# Shaping a minibinder against a DP-EP family protein

The target is a DP-EP family protein from the Telluria group.

Target sequence: MQENTTTEPEFDNVQVTAIPYVDENGKTKYRTTFNPETVTVTTHDAILNYQLVAPTPDGVKFSKVSIKPEHSDQFSEPSISVSGKMVTFSDANTVKESLALTFHFTDSDGVEFLVDPEVDNNPPITKEI

Starting binder: ESKKEIAEKFAERDLEGIEVLKSYKIGKMKGYYLNYNGKKYRMFFERLKEDSNSVMAVVFELDKDNKIKGAPYILDRQ

Co-folded model of the target and the binder:
């Protein structure tokens, strides 16, 4: 029996929290988490969505997204939602590699911070039957 | 703009002019391949509450080779 079906492209939602703290110098900083910590992409043409979730303060928003390497042929140009609470882009996932993102954030007081999470591309292996 | 029109039409349940080529479930979302105004799109849509206008929609335009063309339009309505 020969199977020729392809898996539908995945949609990977990553929950992001950013929690303020005051450092030893009295300066506001943020501790961020990603869930999952690293996205492993296993289908071609996957969609990656990063979403700020509770308990992140309402005033914390994505302000800019960069992709490393710049001008990657794997990631589409990202968009930030009108609310500033989501970033979405696609991932062709045609080469096994690790890619880096830089997310920039602002809060309601104008504090800026950034984080550099990774995406692990693990494209499907061609099936032969 | 057509990406925004598609998202809003799905949110309002009025799909006039949209041809759904394929749909599938992906978790709580539905994925779509669409024709609209002579162009192709991929869309992901979730109604967050059944009796509300709370939706999430992500719309990508596709080129002639079915590759994503440019940045997506994102609707995140509470």
């Amino acid at each position: 029996m020969q199977e020729n079906t392809t898996t539908e492209p995945e949609f990977d939602n990553v929950q992001v929290t950013a929690i303020p703290y005051v450092d030893e110098n009295g300066k506001t900083k943020y501790r961020t988490t990603f869930n999952p910590e690293t996205v492993t992409v296993t289908t071609h043409d996957a969609i990656l969505n990063y979403q700020l979730v509770a308990p992140t303060p309402d005033g914390v928003k994505f302000s800019k997204v960069s992709i490393k390497p710049e001008h990657s042929d794997q990631f589409s140009e990202p968009s930030i939602s009108v609310s500033g609470k989501m970033v979405t882009f696609s991932d062709a996932n045609t080469v096994k590699e690790s890619l880096a993102l830089t997310f920039h954030f602002t809060d309601s007081d104008g504090v800026e911070f950034l984080v550099d999470p990774e995406v692990d591309n693990n494209p499907p292996i061609t099936k032969e039957i | 703009e057509s990406k925004k029109e598609i998202a809003e039409k799905f949110a309002e349940r009025d799909l006039e002019g949209i041809e759904v080529l394929k749909s599938y479930k992906i978790g709580k979302m539905k994925g779509y391949y669409l024709n609209y105004n002579g162009k192709k799109y991929r869309m992901f849509f979730e109604r967050l509450k059944e009796d509300s206008n709370s939706v999430m929609a992500v719309v990508f335009e596709l080129d002639k080779d079915n590759k994503i063309k440019g940045a997506p339009y994102i609707l995140d309505r509470q």

All structures and effects on binding described here are computed predictions, not measurements.

## The binder's fifth strand and the loop before it

The first round mutates binder leucine 15 to isoleucine and isoleucine 74 to lysine, and is expected to hurt binding. Leu15 has no steady contact with the target, but Ile74 lies against target Ser79, Ser81, Met86 and Thr88. The variant cannot be placed reliably, perhaps because lysine brings a charge to an uncharged patch.

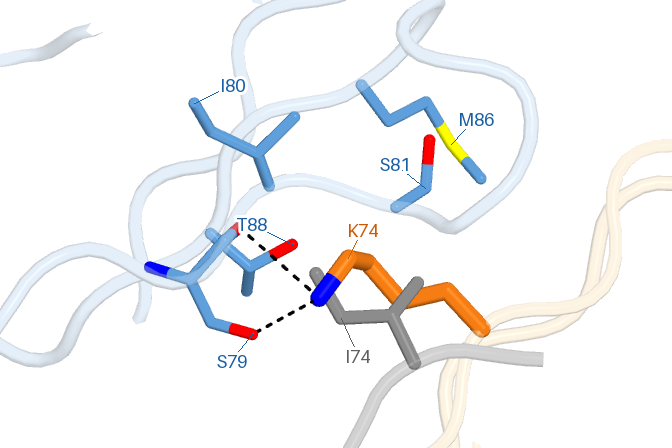
Isoleucine 74 to lysine, with the old side chain gray, the new one orange, and target residues including Ser79, Met86 and Thr88 blue. In every panel, a dashed line is a polar contact in that particular model; only those that persist from model to model count as bonds in the text.

Changing proline 72 to isoleucine and isoleucine 74 to tyrosine is expected to hurt badly. Pro72 rests on target Ser79 and Thr88, and its backbone hydrogen-bonds to Ser79. No dependable complex emerges. Losing proline's rigidity could loosen the loop, and tyrosine may be too bulky beside it.

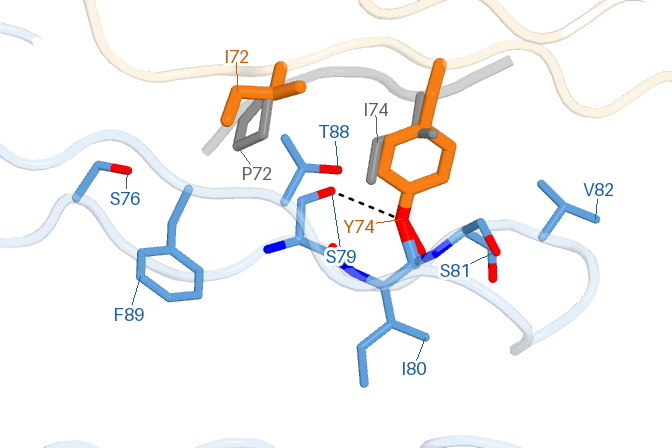
Proline 72 to isoleucine and isoleucine 74 to tyrosine, near target Ser79, Ser81 and Thr88.

## The sheet facing target Phe11 and Ile47

Round three, glutamate 12 to lysine with methionine 56 to phenylalanine, is expected to help, and this variant becomes the running best. Binder position 12, in the helix, makes no lasting target contact in either form. Phe56 meets target Phe11 and Met86, as methionine does, while binder Phe60 loses touch with target Ser90. A rigid ring plausibly fits those two hydrophobic partners better, though the round does not separate the mutations.

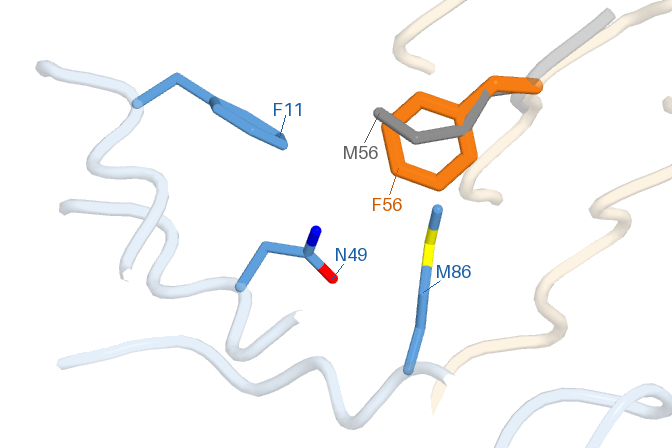
Methionine 56 to phenylalanine, beside target Phe11, Asn49 and Met86.

Mutating both isoleucine 26 and isoleucine 74 to methionine is expected to hurt severely. In the running best, Ile26 covers target Glu10 and Phe11, and Ile74 touches Ser79, Ser81 and Thr88. The variant's position on the target is uncertain. Methionine is also nonpolar, so its shape or flexibility may be the difficulty.

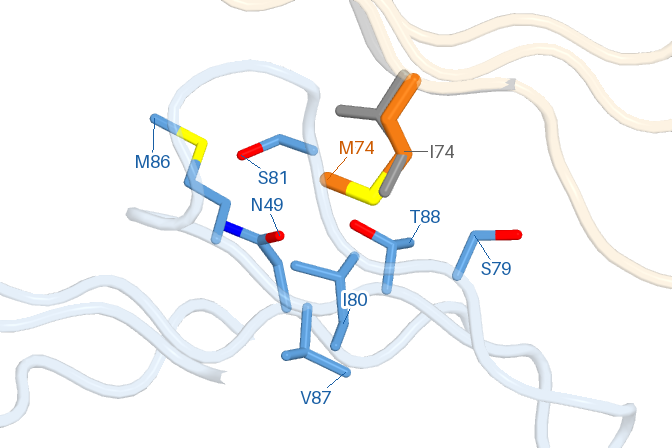
Isoleucine 74 to methionine, among target Ser79, Ser81, Met86 and Thr88.

Next come phenylalanine 56 to leucine and phenylalanine 60 to tyrosine, together expected to hurt greatly. Phe56 contacts target Phe11 and Met86, and Phe60 contacts Ile47 and Phe89. Leucine gives up aromatic surface and tyrosine adds a hydroxyl near hydrophobic partners, but without a trustworthy bound structure either explanation is tentative.

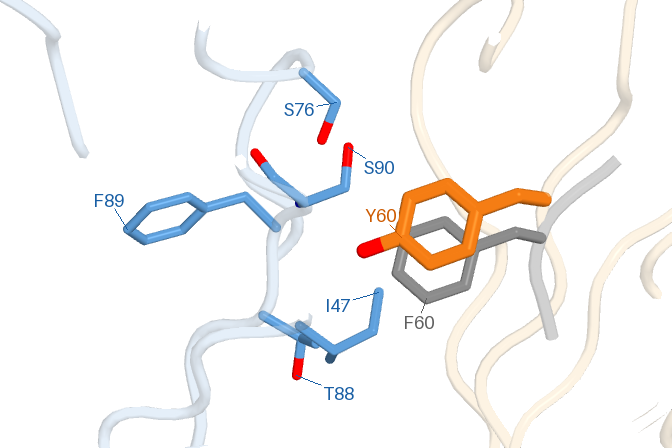
Phenylalanine 60 to tyrosine, near target Ile47, Phe89 and Ser90.

## Along the target loop from Glu77 to Ser83

Round six pairs alanine 71 to lysine with isoleucine 74 to methionine and is expected to hurt sharply. Ala71 sits against target Glu77, so lysine might seem to offer a salt bridge, yet no reliable arrangement results. Met74 now features in two large setbacks, which casts suspicion on it without isolating it.

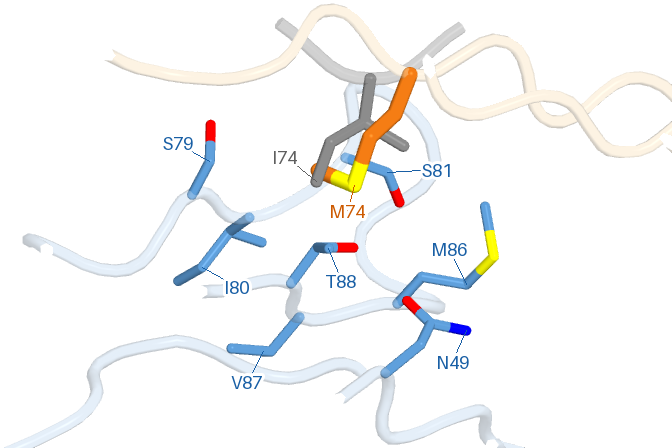
Isoleucine 74 to methionine, facing target Ser79, Ser81 and Thr88.

Alanine 71 to threonine, with tyrosine 73 to asparagine, is expected to hurt a great deal. Ala71 touches target Glu77, whereas Tyr73 only grazes Val82. The variant has no well-defined placement, and these modest contacts do not explain so large a loss.

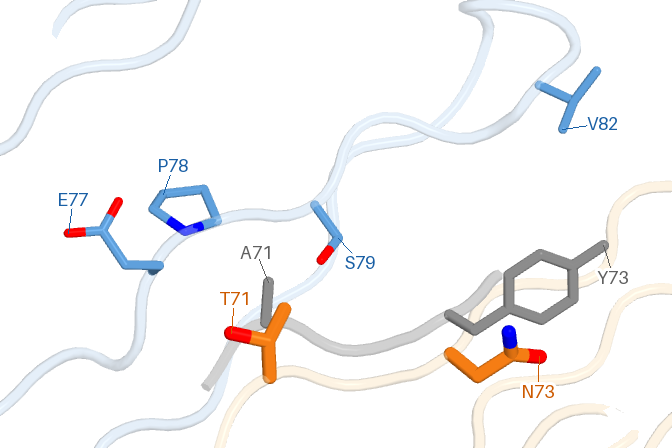
Alanine 71 to threonine and tyrosine 73 to asparagine, near target Glu77 and Val82.

In round eight, tyrosine 24 to asparagine and isoleucine 74 to glutamine are expected to hurt. Asn24 loses tyrosine's contact with target Glu8, while Gln74 hydrogen-bonds to target Ser79 and Thr88. Contacts appear elsewhere, including binder Met29 with target Asn13, but the binder's Phe56 and Phe60 part from target Phe11 and Phe89, respectively. The new hydrogen bonds apparently do not repay the lost packing.

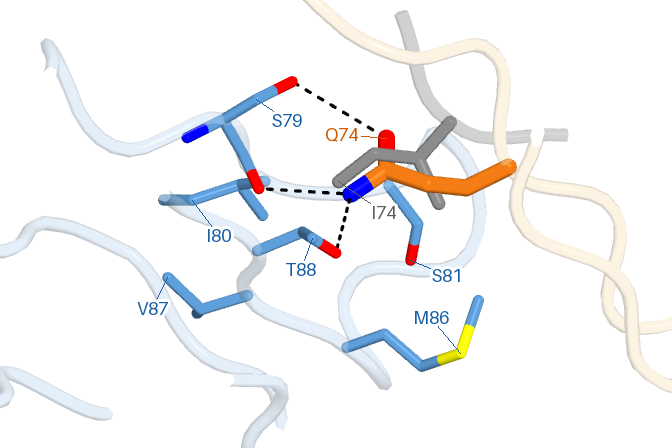
Isoleucine 74 to glutamine, beside target Ser79, Ser81 and Thr88.

Changing phenylalanine 56 to tyrosine and aspartate 76 to lysine is expected to hurt heavily. Asp76 hydrogen-bonds to target Ser81 and Ser83 and leans on Met86. Lysine cannot accept those bonds, and tyrosine adds a polar group to the ring that meets target Phe11. Either could account for the poorly defined complex.

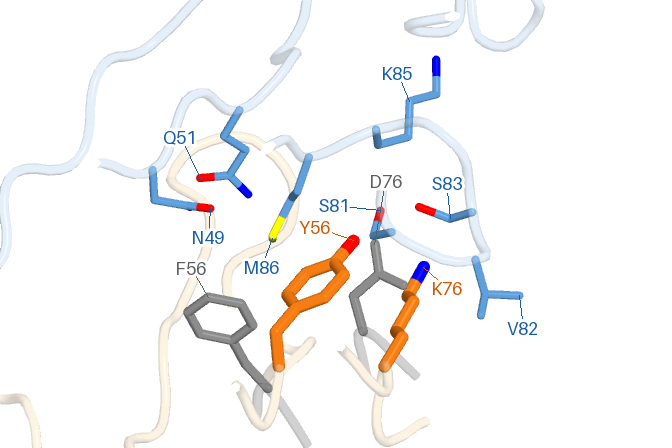
Aspartate 76 to lysine and phenylalanine 56 to tyrosine, laid onto the earlier design's pose near target Asn49, Ser81, Ser83 and Met86.

Round ten, arginine 42 to glutamate with aspartate 76 to glycine, is expected to hurt badly. Arg42 lies along target Pro9 and Ile47 and hydrogen-bonds to the backbone of Asp45. No credible docking remains. Glutamate may be repelled by that acidic neighbor, while glycine removes the side chain facing the target's serines and may weaken the strand.

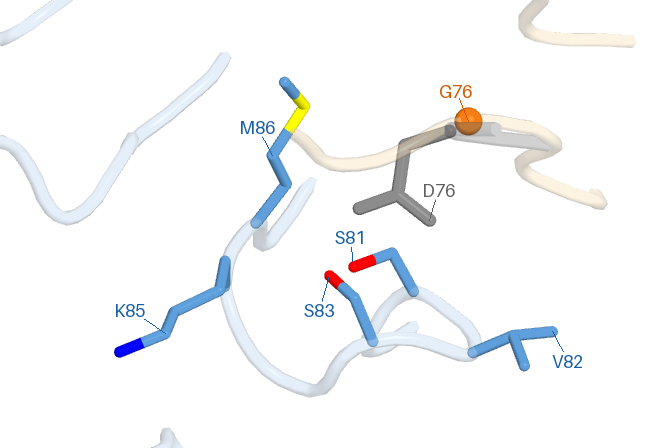
Aspartate 76 to glycine, laid onto the earlier design's pose near target Ser81, Ser83 and Met86.

Converting isoleucine 74 and aspartate 76 to asparagine is expected to hurt greatly. Asn74 hydrogen-bonds to target Thr88 and the Ser79 backbone, and binder Phe56 gains contact with target Asn49. Asn76 keeps its contact with target Met86 but loses the bonds to Ser81 and Ser83. Polar groups must shed water to bind, so the new hydrogen bonds may bring little net gain.

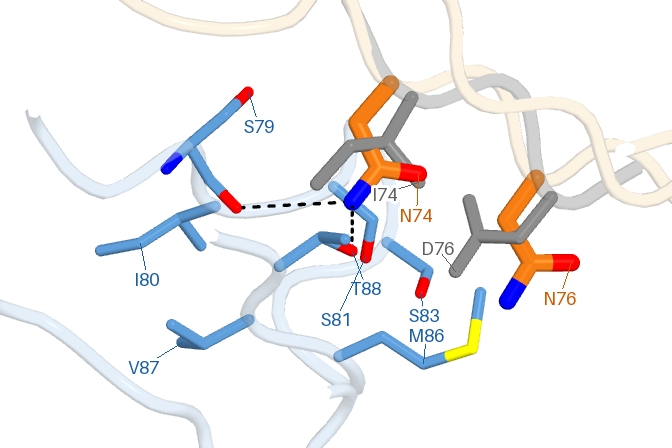
Isoleucine 74 and aspartate 76 to asparagine, along target Ser79, Ser81, Ser83 and Thr88.

## The flanks at target Glu10 and Met86

Isoleucine 26 to methionine, with isoleucine 74 to leucine, is expected to hurt. Both positions keep their partners, Leu74 adds target Met86, and binder Phe60 regains target Ser90. The contacts do not explain the decline. One possibility is that these strands prefer side chains branched at the beta carbon, as isoleucine is.

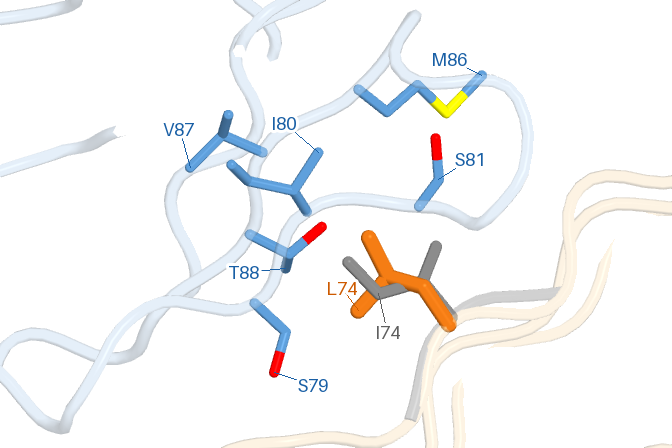
Isoleucine 74 to leucine, against target Ser79, Ser81, Met86 and Thr88.

Round thirteen brings isoleucine 26 to valine and glutamine 78 to arginine, which are expected to help and join the running best. Val26 only brushes target Phe11, where isoleucine covers Glu10 and Phe11. Arg78 just reaches target Gln51 and Met86, whereas glutamine has no steady partner. Binder Asp76 also loses hydrogen bonds to target Ser81 and Ser83, so the contacts leave the gain unexplained.

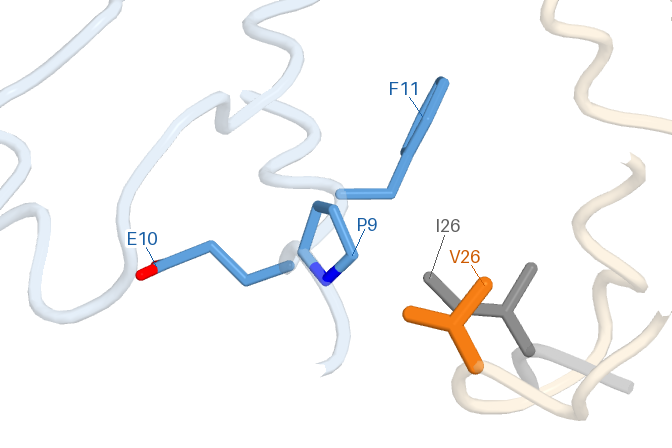
Isoleucine 26 to valine, near target Pro9, Glu10 and Phe11.

## The binder's loop and central strands

Mutating alanine 71 to asparagine and proline 72 to tyrosine is expected to hurt severely. The original pair fits against target Glu77, Ser79 and Thr88, and the variant finds no convincing fit. As in round two, replacing proline may disturb the backbone hydrogen bond to Ser79.

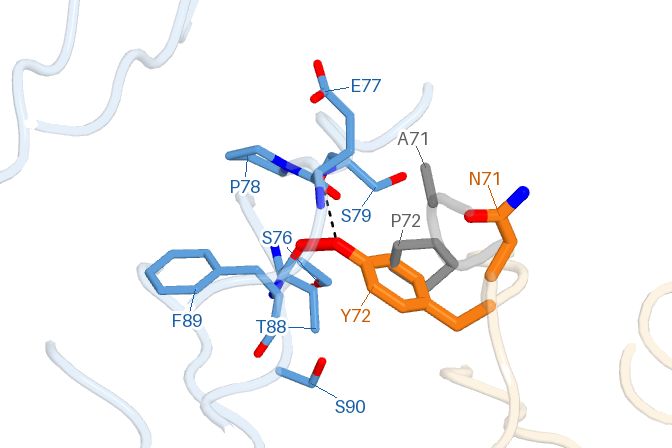
Alanine 71 to asparagine and proline 72 to tyrosine, near target Glu77, Ser79 and Thr88.

Phenylalanine 44 to tryptophan, with alanine 71 to serine, is expected to hurt. Trp44 retains target Phe11 and Ile47, Ser71 retains target Glu77, and binder Val58 gains contact with Phe11. Nothing in these contacts accounts for the loss, although extra bulk at 44 or polarity at 71 might.

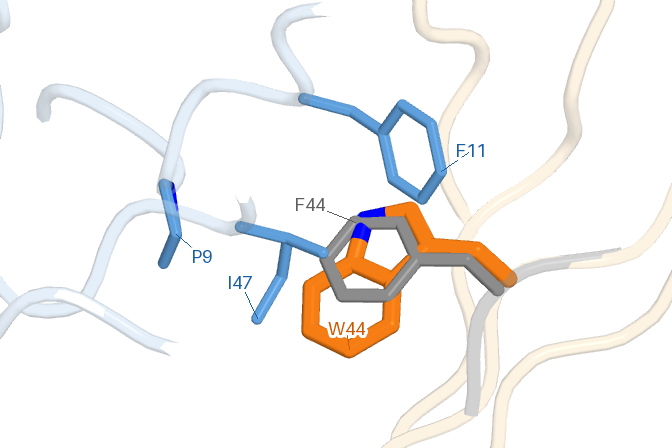
Phenylalanine 44 to tryptophan, beside target Pro9, Phe11 and Ile47.

Round sixteen changes phenylalanine 44 to tyrosine and phenylalanine 56 to tryptophan; the pair is expected to help and is kept. Tyr44 still meets target Phe11 and Ile47, while Trp56 holds target Phe11 and Met86 and extends to Asn49. The broader indole ring may cover this patch more fully, though Tyr44 could also contribute.

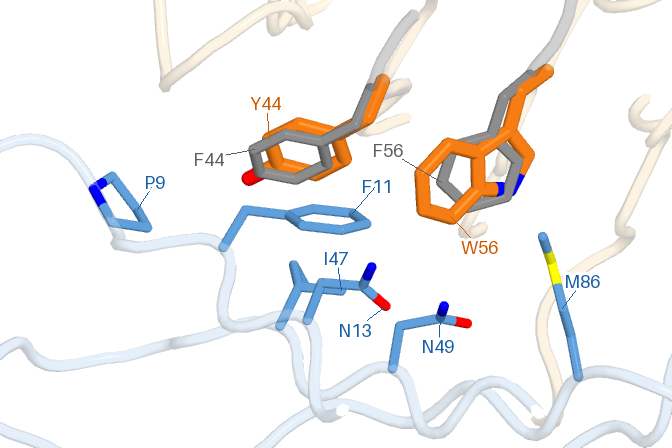
Phenylalanine 44 to tyrosine and phenylalanine 56 to tryptophan, around target Phe11, Ile47, Asn49 and Met86.

## The interface as a whole

The best design overall carries Lys12, Val26, Tyr44, Trp56 and Arg78. It is predicted to bind far better than the starting binder, and its interface is modelled with confidence.

Final binder: ESKKEIAEKFAKRDLEGIEVLKSYKVGKMKGYYLNYNGKKYRMYFERLKEDSNSVWAVVFELDKDNKIKGAPYILDRR

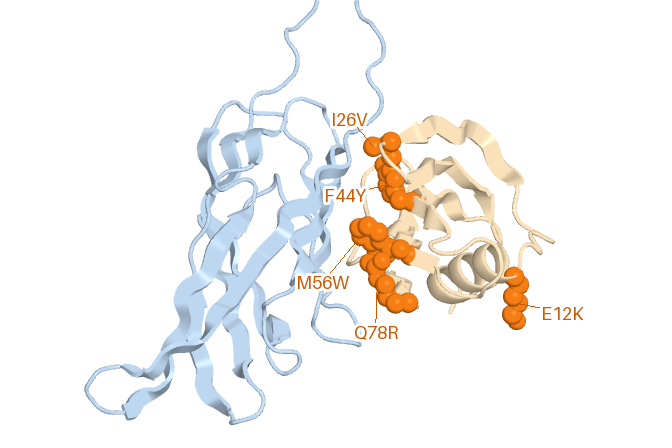
The whole final complex, with the target pale blue, the binder pale orange, and side chains that differ from the start as orange spheres.

The predictions favor a hydrophobic cluster around target Phe11, built from binder Val26, Met29, Tyr44 and Trp56. In this complex Val26 lies against both Glu10 and Phe11. A large aromatic side chain appears to suit position 56, and a single ring position 44. Nearby, binder Val58 and Phe60 cover target Thr88, Ile47 and Phe89. At the rim, binder Lys22 forms a salt bridge with target Glu8, while Tyr24 and Arg42 hydrogen-bond to the target backbone at Pro9 and Asp45.

Along the target's serine-rich loop, the predictions favor keeping the binder's small Ala71, rigid Pro72, beta-branched Ile74 and acidic Asp76. Every round that alters one of these is expected to hurt, although paired mutations leave each one's share uncertain. The changes to avoid are bulkier residues at 71 and 72, charge reversals at 42 and 76, and trading Ile74 for a polar, aromatic or more flexible side chain, even one that offers new hydrogen bonds.